# Computed effects of mutations in a nanobody against a ubiquitin-like protein from Clupeocephala

Target, ubiquitin-like protein: MTSQRDLDTVNLRLILVSGKTQDFTFSPNDSATDIARHVFENWPAGWEEESVSSPSILRLIFQGRFLHGNVTLGALKLPPGRTTVMHLVARETLPEPNSHGQRNREKTTESSCCLLL

Starting nanobody: QVQLVESGGGLVQAGDSLTLSCAASGRTFSTYIMGWFRQHPGKEREFVASITATRGVPYYADSVKGRFTISRDDVKNMVYLQMNSLKPEDTAVYYCAAAHYTTRYYSASSYDYWGQGTQVTVSS

The predicted pose of the binder on its target:
């Protein structure tokens, strides 16, 4: 049966655009902002080429969508005891929603597209 | 694989200062979150302080915030706990511990490697 540790623990596998991965253990109370800060503070060995200047430019993508900074892992209702995959990308600003949805998937001259790590 | 050895414990008077040291050997020390826990007589171990790996960001239990300072020296593979303004309630066995890639720095269950402990006794 699920242990108390499994209920208090969220295992994430973070994947960079480069294909590098690292597994982390979080709390259900950790927000996307908390996760970005933790990864920045504990930057994995081997990720030197992907280093960033601030945790504020790190963004999480789950199921193809950016997580808003205040979303907690507990709010996502993830299966306990299993590793969930998310992408970690570098973005100084979040893409602004616009009426031309296709622009969200192409390069632009504006900061409406994410910069992947 | 990581071995941790605490030192610097002893008997001091209330209001004194004391520095605990933890020497690490084995795997690359710089990738570990390092923590200090303490165990009062008859109680479970409780979180005291931790310091993150790459950026060296410290965290403290409320009961020690402002009095204790955790630091690390990745060249010497040492972690330190500077304890100022000691109180009798700080009397405990202090343990050094190491963990990887977790935000659960406050939970003893997140730490995979532990030292043998060093006794700190604060007399009134």
């Amino acid at each position: 049966m699920t242990s108390q540790r499994d209920l208090d623990t969220v295992n994430l596998r973070l994947i960079l655009v480069s294909g590098k991965t690292q597994d982390f253990t979080f709390s259900p109370n950790d927000s996307a902002t908390d996760i970005a800060r933790h990864v920045f503070e504990n930057w994995p060995a081997g990720w030197e080429e992907e280093s960033v200047s601030s945790p504020s430019i790190l963004r999480l993508i789950f199921q193809g969508r950016f997580l808003h900074g205040n979303v907690t892992l507990g709010a996502l209702k993830l299966p306990p005891g299993r590793t969930t995959v998310m992408h970690l990308v570098a973005r100084e600003t979040l893409p602004e929603p616009n009426s031309h949805g296709q622009r969200n998937r192409e390069k632009t001259t504006e900061s409406s597209c994410c910069l992947l790590l | 694989q990581v071995q941790l050895v605490e030192s610097g414990g002893g008997l001091v008077q209330a209001g004194d200062s004391l520095t605990l040291s933890c020497a690490a050997s084995g795997r690359t020390f710089s990738t570990y979150i390092m923590g200090w826990f303490r165990q009062h007589p008859g109680k479970e171990r409780e979180f005291v302080a931790s310091i993150t790996a790459t950026r060296g960001v410290p965290y403290y239990a409320d009961s020690v915030k402002g009095r204790f300072t955790i630091s690390r020296d990745d060249v010497k593979n040492m972690v330190y706990l500077q304890m100022n303004s000691l109180k009798p309630e700080d009397t405990a066995v202090y343990y050094c511990a190491a963990a990887h890639y977790t935000t659960r720095y406050y939970s003893a269950s997140s730490y995979d490697y532990w030292g043998q402990g060093t006794q700190v006794t604060v007399s009134s």

All structures and effects on binding described here are computed estimates, not measurements.

## Tyr101→Arg

The first mutation replaced Tyr101, in CDR3 of the starting nanobody. Its ring packed against Gln22, Phe24 and Pro44 of the target, while its backbone paired by hydrogen bonds with the backbone of target Thr25.

The mutation was predicted to weaken binding, so the starting design was kept. Arg101 could not be placed with confidence, leaving no reliable new contacts to describe. A likely reason is that arginine has no aromatic ring to cover Phe24 and Pro44, and brings a charge to a largely nonpolar contact.

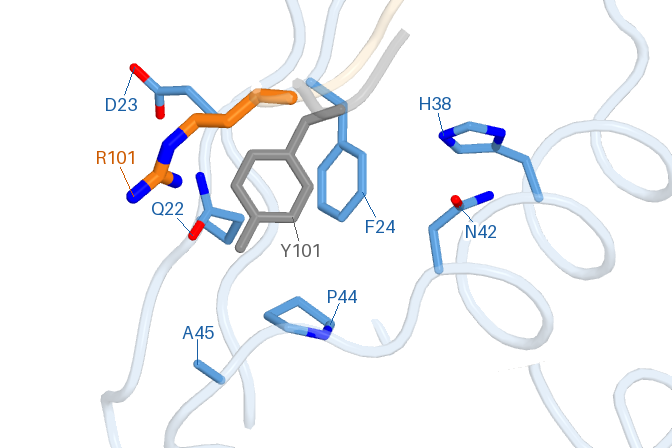
Close-up of Tyr101→Arg laid onto the earlier design's pose, with the old side chain in gray, the new one in orange, and target residues including Gln22, Phe24 and Pro44 in blue. Only one of the repeated predictions is pictured each time, with dashes for its possible hydrogen bonds; the text follows the consensus of the predictions, so the two can differ.

## Thr52→Ser and Ser107→Arg

Two mutations were made together in the starting design. Thr52, in CDR2, packed on Glu41 and Asn42 of the target. Ser107, in CDR3, had no lasting contact with the target.

The pair was predicted to bind more tightly and became the best design so far. Ser52 made only slight contact with Glu41 and Asn42, and Arg107 made no lasting contact of its own. Elsewhere, the binder's Arg104 now packed on target Thr9. These contacts do not clearly explain the gain, and it cannot be assigned to either mutation.

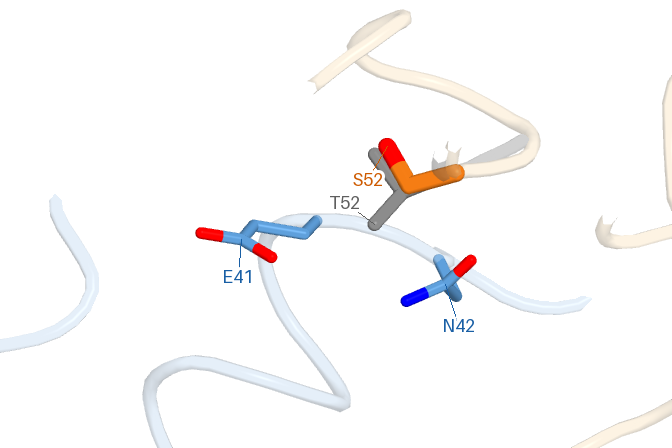
Close-up of Thr52→Ser, with target residues Glu41 and Asn42.

## Ser110→Glu

Ser110 lies near the end of CDR3, where it only grazed Arg5 of the target. The mutation to glutamate placed an acidic side chain near that basic residue.

The new design ranked lower than the best design so far and was not carried forward. The position of Glu110 was uncertain, so no contact with Arg5 can be claimed. Opposite charges might have been expected to attract, and the modelled contacts do not show why the change was unfavorable.

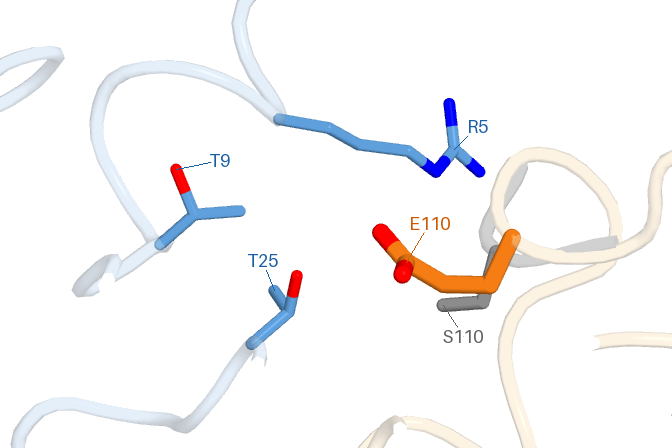
Close-up of Ser110→Glu, with target residues Arg5, Thr9 and Thr25.

## Thr54→Ser and Arg55→Ser

This design changed two neighboring CDR2 residues. Thr54 shared backbone hydrogen bonds with target Glu41, packed on Asn42 and Trp43, and used its side chain to hydrogen-bond to the backbone of Trp43. Arg55 packed on Phe40 and Glu41 and also formed backbone hydrogen bonds with Glu41.

The predicted effect was strongly negative, and the best design so far stayed in place. Neither serine could be positioned confidently. Both replacements are smaller, and the second also removes a positive charge near Glu41, so lost packing and lost charge are both plausible causes. The two mutations cannot be separated here.

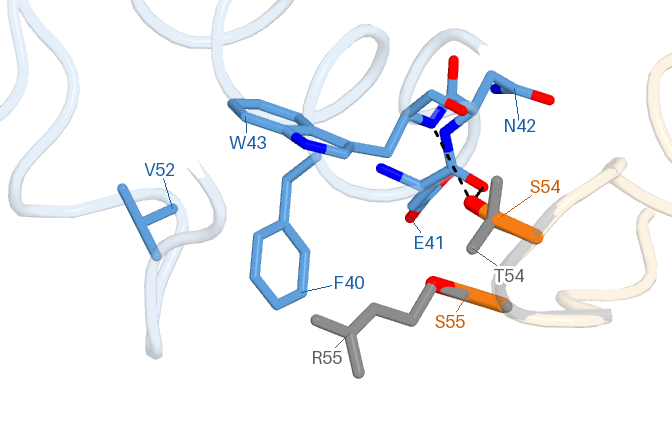
Close-up of Thr54→Ser and Arg55→Ser, with target residues Phe40, Glu41, Asn42, Trp43 and Val52.

## His100→Gln

His100 precedes Tyr101 in CDR3 and had no lasting contact with the target. The mutation exchanged its ring for a flexible, uncharged polar side chain.

This design was superior by the score and became the best design so far. Gln100 did not touch the target steadily either, but the binder's Arg107 now formed a salt bridge with target Asp8. Any benefit of residue 100 is therefore probably indirect, though the contacts do not establish how it arises.

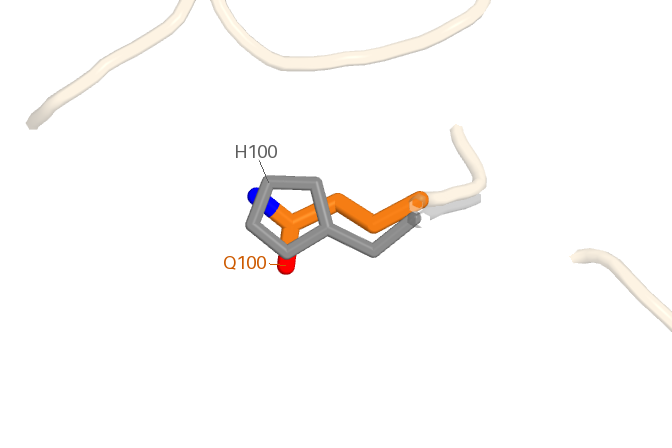
Close-up of His100→Gln, with no target residue close enough to be drawn.

## Gln100→Glu

The same position was then changed from glutamine to glutamate, which is similar in size but acidic. Gln100 had no steady contact to lose.

The mutation was predicted to destabilize the complex severely, and Gln100 was retained. Glu100 also stayed clear of the target, yet contacts around it disappeared: the backbone hydrogen bonds between Thr54 and target Glu41, the packing of Tyr101 on Pro44, and the hydrogen bond from the Thr102 side chain to the backbone of Thr25. Because the two side chains are so alike in size, the added negative charge is the likeliest cause.

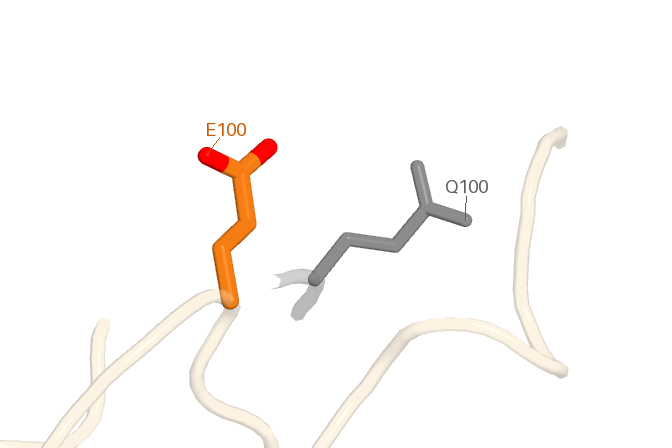
Close-up of Gln100→Glu, with no target residue close enough to be drawn.

## Arg55→Ile

Here Arg55 was changed alone. In the best design so far it packed on target Phe40 and Glu41, its side chain hydrogen-bonded to the backbone of Phe40, and its backbone paired with that of Glu41.

The design ranked far lower, and Arg55 was kept. No dependable placement was obtained for Ile55. Isoleucine offers nonpolar bulk but neither a positive charge nor a side chain able to hydrogen-bond, which probably suits a site beside Glu41 poorly.

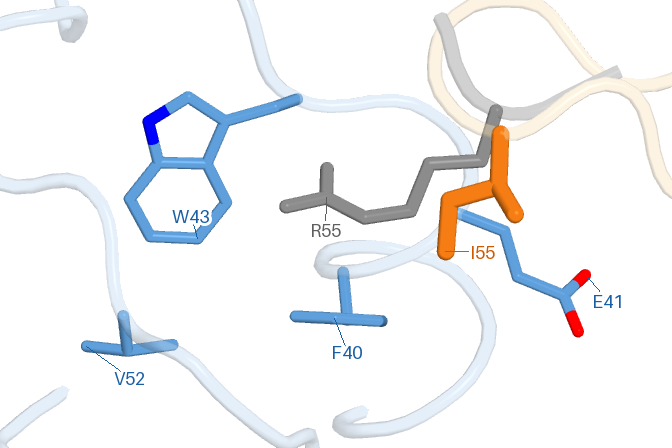
Close-up of Arg55→Ile, with target residues Phe40, Glu41, Trp43 and Val52.

## Ala99→Leu

Ala99 sits at the start of CDR3, without a lasting contact with the target. Leucine is larger and more hydrophobic.

The mutation was predicted to improve binding, and the design carrying it became the best so far. Leu99 still did not contact the target steadily, and the salt bridge between Arg107 and target Asp8 was lost. The interface contacts therefore do not explain the gain; better packing within the nanobody is possible but not shown.

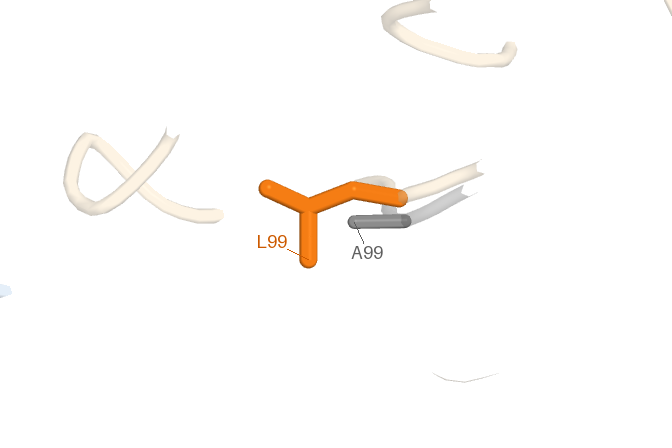
Close-up of Ala99→Leu, with no target residue close enough to be drawn.

## Phe29→Ile

Phe29, in CDR1, also had no steady contact with the target. The mutation replaced an aromatic side chain with a smaller, branched hydrophobic one.

The predicted effect was negligible, and the best design so far was left unchanged. Ile29 gained no lasting target contact. The result is unsurprising for a residue away from the interface that remained hydrophobic.

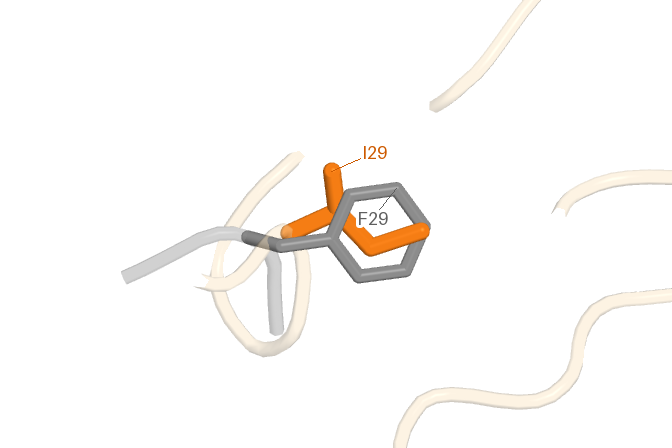
Close-up of Phe29→Ile, with no target residue close enough to be drawn.

## Arg55→Pro

Arg55 was next changed to proline. At this stage it packed on Phe40 and Glu41, shared backbone hydrogen bonds with Glu41, and reached the backbone of target Val52 with a side-chain hydrogen bond.

By the score this design was greatly inferior, and it was set aside. Pro55 had no confident position. Proline lacks arginine's long, charged side chain and also restricts the backbone, either of which could disturb this contact.

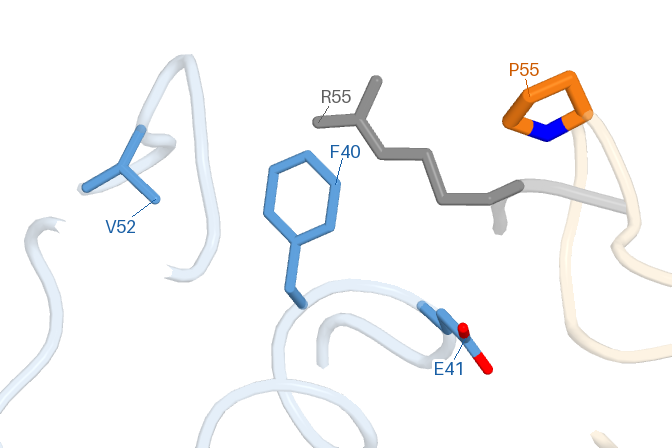
Close-up of Arg55→Pro laid onto the earlier design's pose, with target residues Phe40, Glu41 and Val52.

## Arg104→Leu

Arg104, in CDR3, appeared well engaged. It packed on target Asp8 and Thr9, and its side chain hydrogen-bonded to the backbone of Asp8 and to Ser27.

Even so, the leucine design was predicted to bind more tightly and became the best so far. Leu104 kept only packing against Ser27, so the contact list alone would not have suggested a gain. One possible reason is that leucine avoids the cost of removing a charged side chain from water.

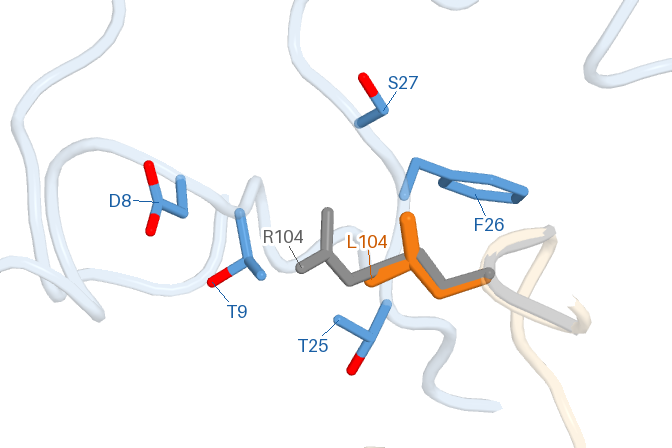
Close-up of Arg104→Leu, with target residues Asp8, Thr9, Thr25, Phe26 and Ser27.

## Arg107→Tyr

Arg107 now made only marginal contact with target Asp8 and Thr9. The mutation exchanged its charge for an aromatic ring.

The two designs ranked about equally, and Arg107 remained. Tyr107 packed on target Leu7, a new contact that brought no predicted advantage. Position 107 seems tolerant, probably because little depended on its arginine.

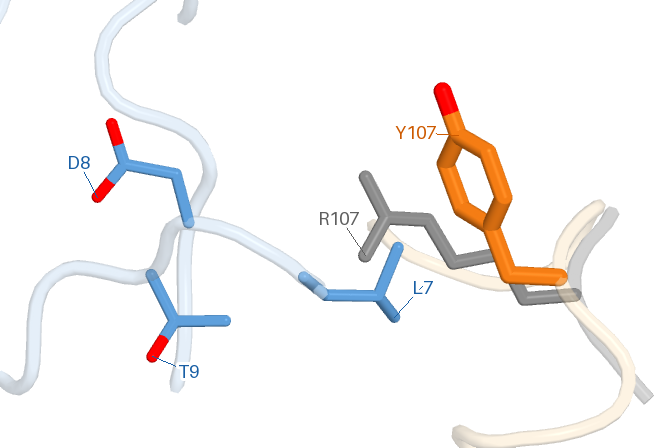
Close-up of Arg107→Tyr, with target residues Leu7, Asp8 and Thr9.

## Ser52→Asn

Ser52, in CDR2, packed on target Glu41. Asparagine is larger and carries an amide group.

The design was predicted to bind more weakly, and Ser52 was kept. Asn52 did hydrogen-bond to Glu41 and pack on Asn42, while Leu104 gained packing on Thr9. However, Ala53 lost its packing on Asn42, Thr54 on Trp43, and Val57 on Glu41. The larger side chain may have gained its own contacts at its neighbors' expense.

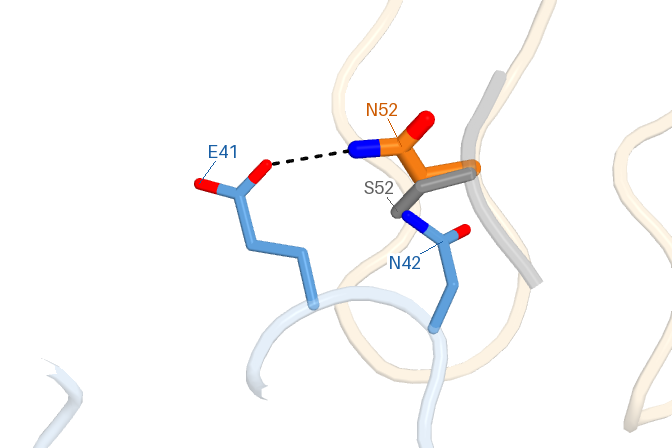
Close-up of Ser52→Asn, with target residues Glu41 and Asn42.

## Tyr101→Ala

Tyr101 was then cut back to alanine. In the best design so far it still packed on Gln22, Phe24 and Pro44 and shared backbone hydrogen bonds with Thr25.

The predicted effect was strongly negative, so Tyr101 stayed. Ala101 instead packed on Asn42 and made a backbone hydrogen bond to His38, and Arg55 gained a side-chain hydrogen bond to the backbone of Phe40. These gains apparently did not make up for the missing aromatic surface.

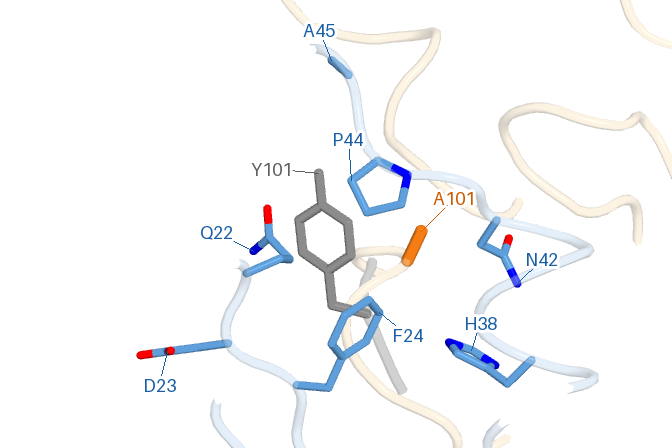
Close-up of Tyr101→Ala, with target residues including Gln22, Phe24, His38, Asn42 and Pro44.

## Tyr101→Thr

Threonine was tried at the same position, replacing the ring with a small polar side chain. The tyrosine contacts at stake were those just described.

This design also ranked far lower and was not adopted. Thr101 only brushed Gln22 and Phe24. Leu104 gained packing on Thr9, but Ala53 lost its packing on Asn42 and Thr103 its packing on Asp30. Threonine is probably too small to fill the space occupied by tyrosine.

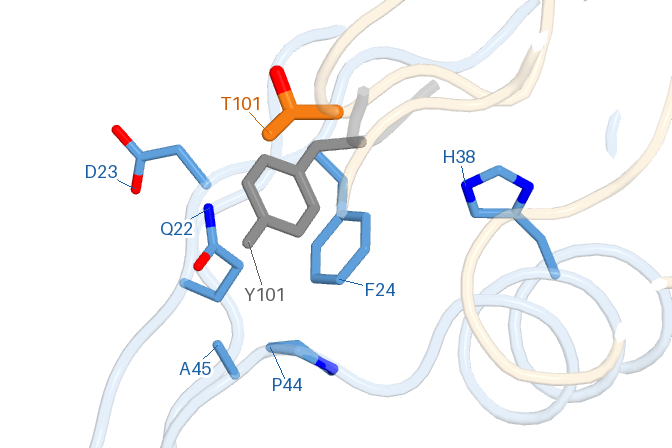
Close-up of Tyr101→Thr, with target residues including Gln22, Phe24, His38 and Pro44.

## Arg55→Tyr and Tyr101→Phe

Two mutations were combined here. Arg55 packed on Phe40 and Glu41 and paired with the backbone of Glu41; Tyr101 packed on Gln22, Phe24 and Pro44 and paired with that of Thr25.

The pair was predicted to destabilize the complex by a large margin, and neither mutation was retained. Surprisingly, Tyr55 and Phe101 kept all of those contacts, so the contacts do not explain the loss. Arginine's charge and tyrosine's hydroxyl were removed together, and their effects cannot be told apart.

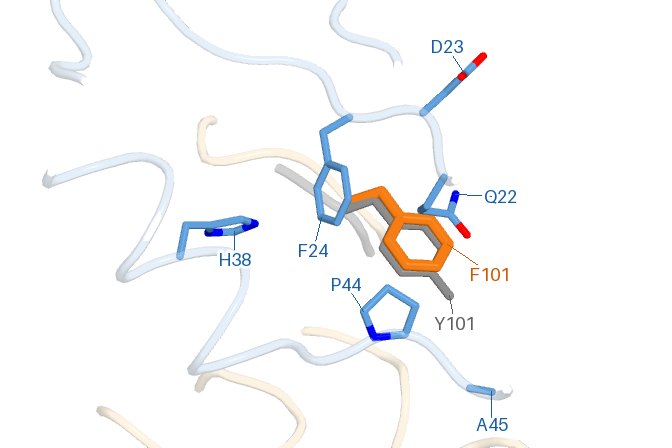
Close-up of Tyr101→Phe, with target residues including Gln22, Phe24, His38 and Pro44.

## Leu104→Asp

Leu104 packed on Ser27 of the target. Aspartate is smaller and negatively charged.

The mutation was predicted to weaken binding greatly, and Leu104 was kept. Asp104 had no steady contact with the target, and Thr102 lost its backbone hydrogen bond to His38. The lost hydrophobic packing and the added negative charge, in a region that includes target Asp8, are both plausible causes.

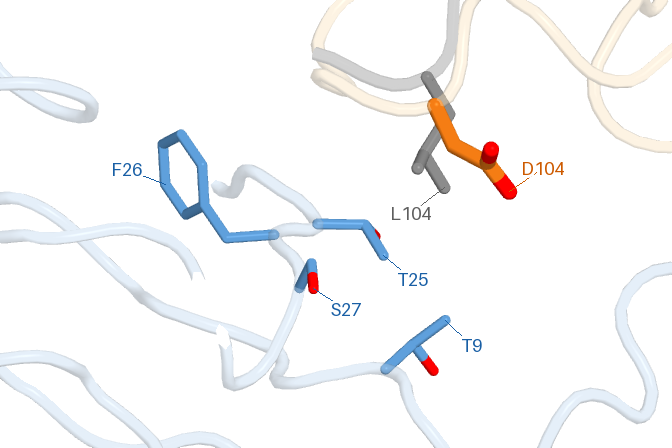
Close-up of Leu104→Asp, with target residues Thr9, Thr25, Phe26 and Ser27.

## Final design

The best design overall carried Thr52→Ser, Ala99→Leu, His100→Gln, Arg104→Leu and Ser107→Arg. It ranked far above the starting nanobody, and its interface was predicted with confidence.

Final nanobody: QVQLVESGGGLVQAGDSLTLSCAASGRTFSTYIMGWFRQHPGKEREFVASISATRGVPYYADSVKGRFTISRDDVKNMVYLQMNSLKPEDTAVYYCAALQYTTLYYRASSYDYWGQGTQVTVSS

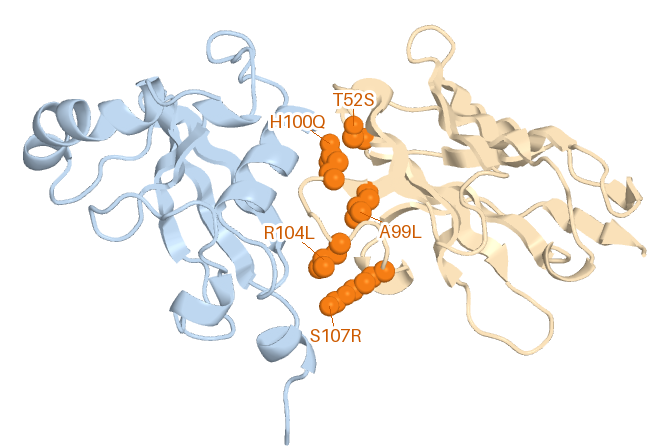
The whole final complex, with the target in pale blue, the binder in pale orange, and the side chains that differ from the start as orange spheres.

## What this target wants from a binder

The predictions favor a CDR3 that lies along target residues 22 to 27 and a CDR2 that holds the segment from Phe40 to Trp43.

In CDR3, position 101 needs a large aromatic side chain against Gln22, Phe24 and Pro44. Arginine, alanine and threonine all ranked lower there. Phenylalanine remains unresolved, because it was tested only alongside a change at Arg55. Thr102 and Thr103 add hydrogen bonds and packing around Thr25, Phe26, Asp30 and His38, but were never varied.

In CDR2, position 55 favors arginine, beside Phe40 and Glu41. Isoleucine and proline were each strongly unfavorable alone, as were serine and tyrosine in combined designs. Thr54 makes many contacts, but its own importance was not isolated. Position 52 appears to favor a small side chain: asparagine ranked below serine, although the step from threonine to serine was never tested alone.

At position 104, leucine was preferred to arginine, and aspartate was very poor. At position 100, outside the direct contact, neutral glutamine was preferred to histidine and far preferred to glutamate. Acidic residues are best avoided at both positions, and Ser110→Glu was also unfavorable. Leucine at 99 was favorable without touching the target, whereas positions 29 and 107 tolerated the changes tried.

Adding a contact did not reliably improve a design. The predictions favor protecting the aromatic residue at 101 and the arginine at 55 before seeking new contacts at the edges.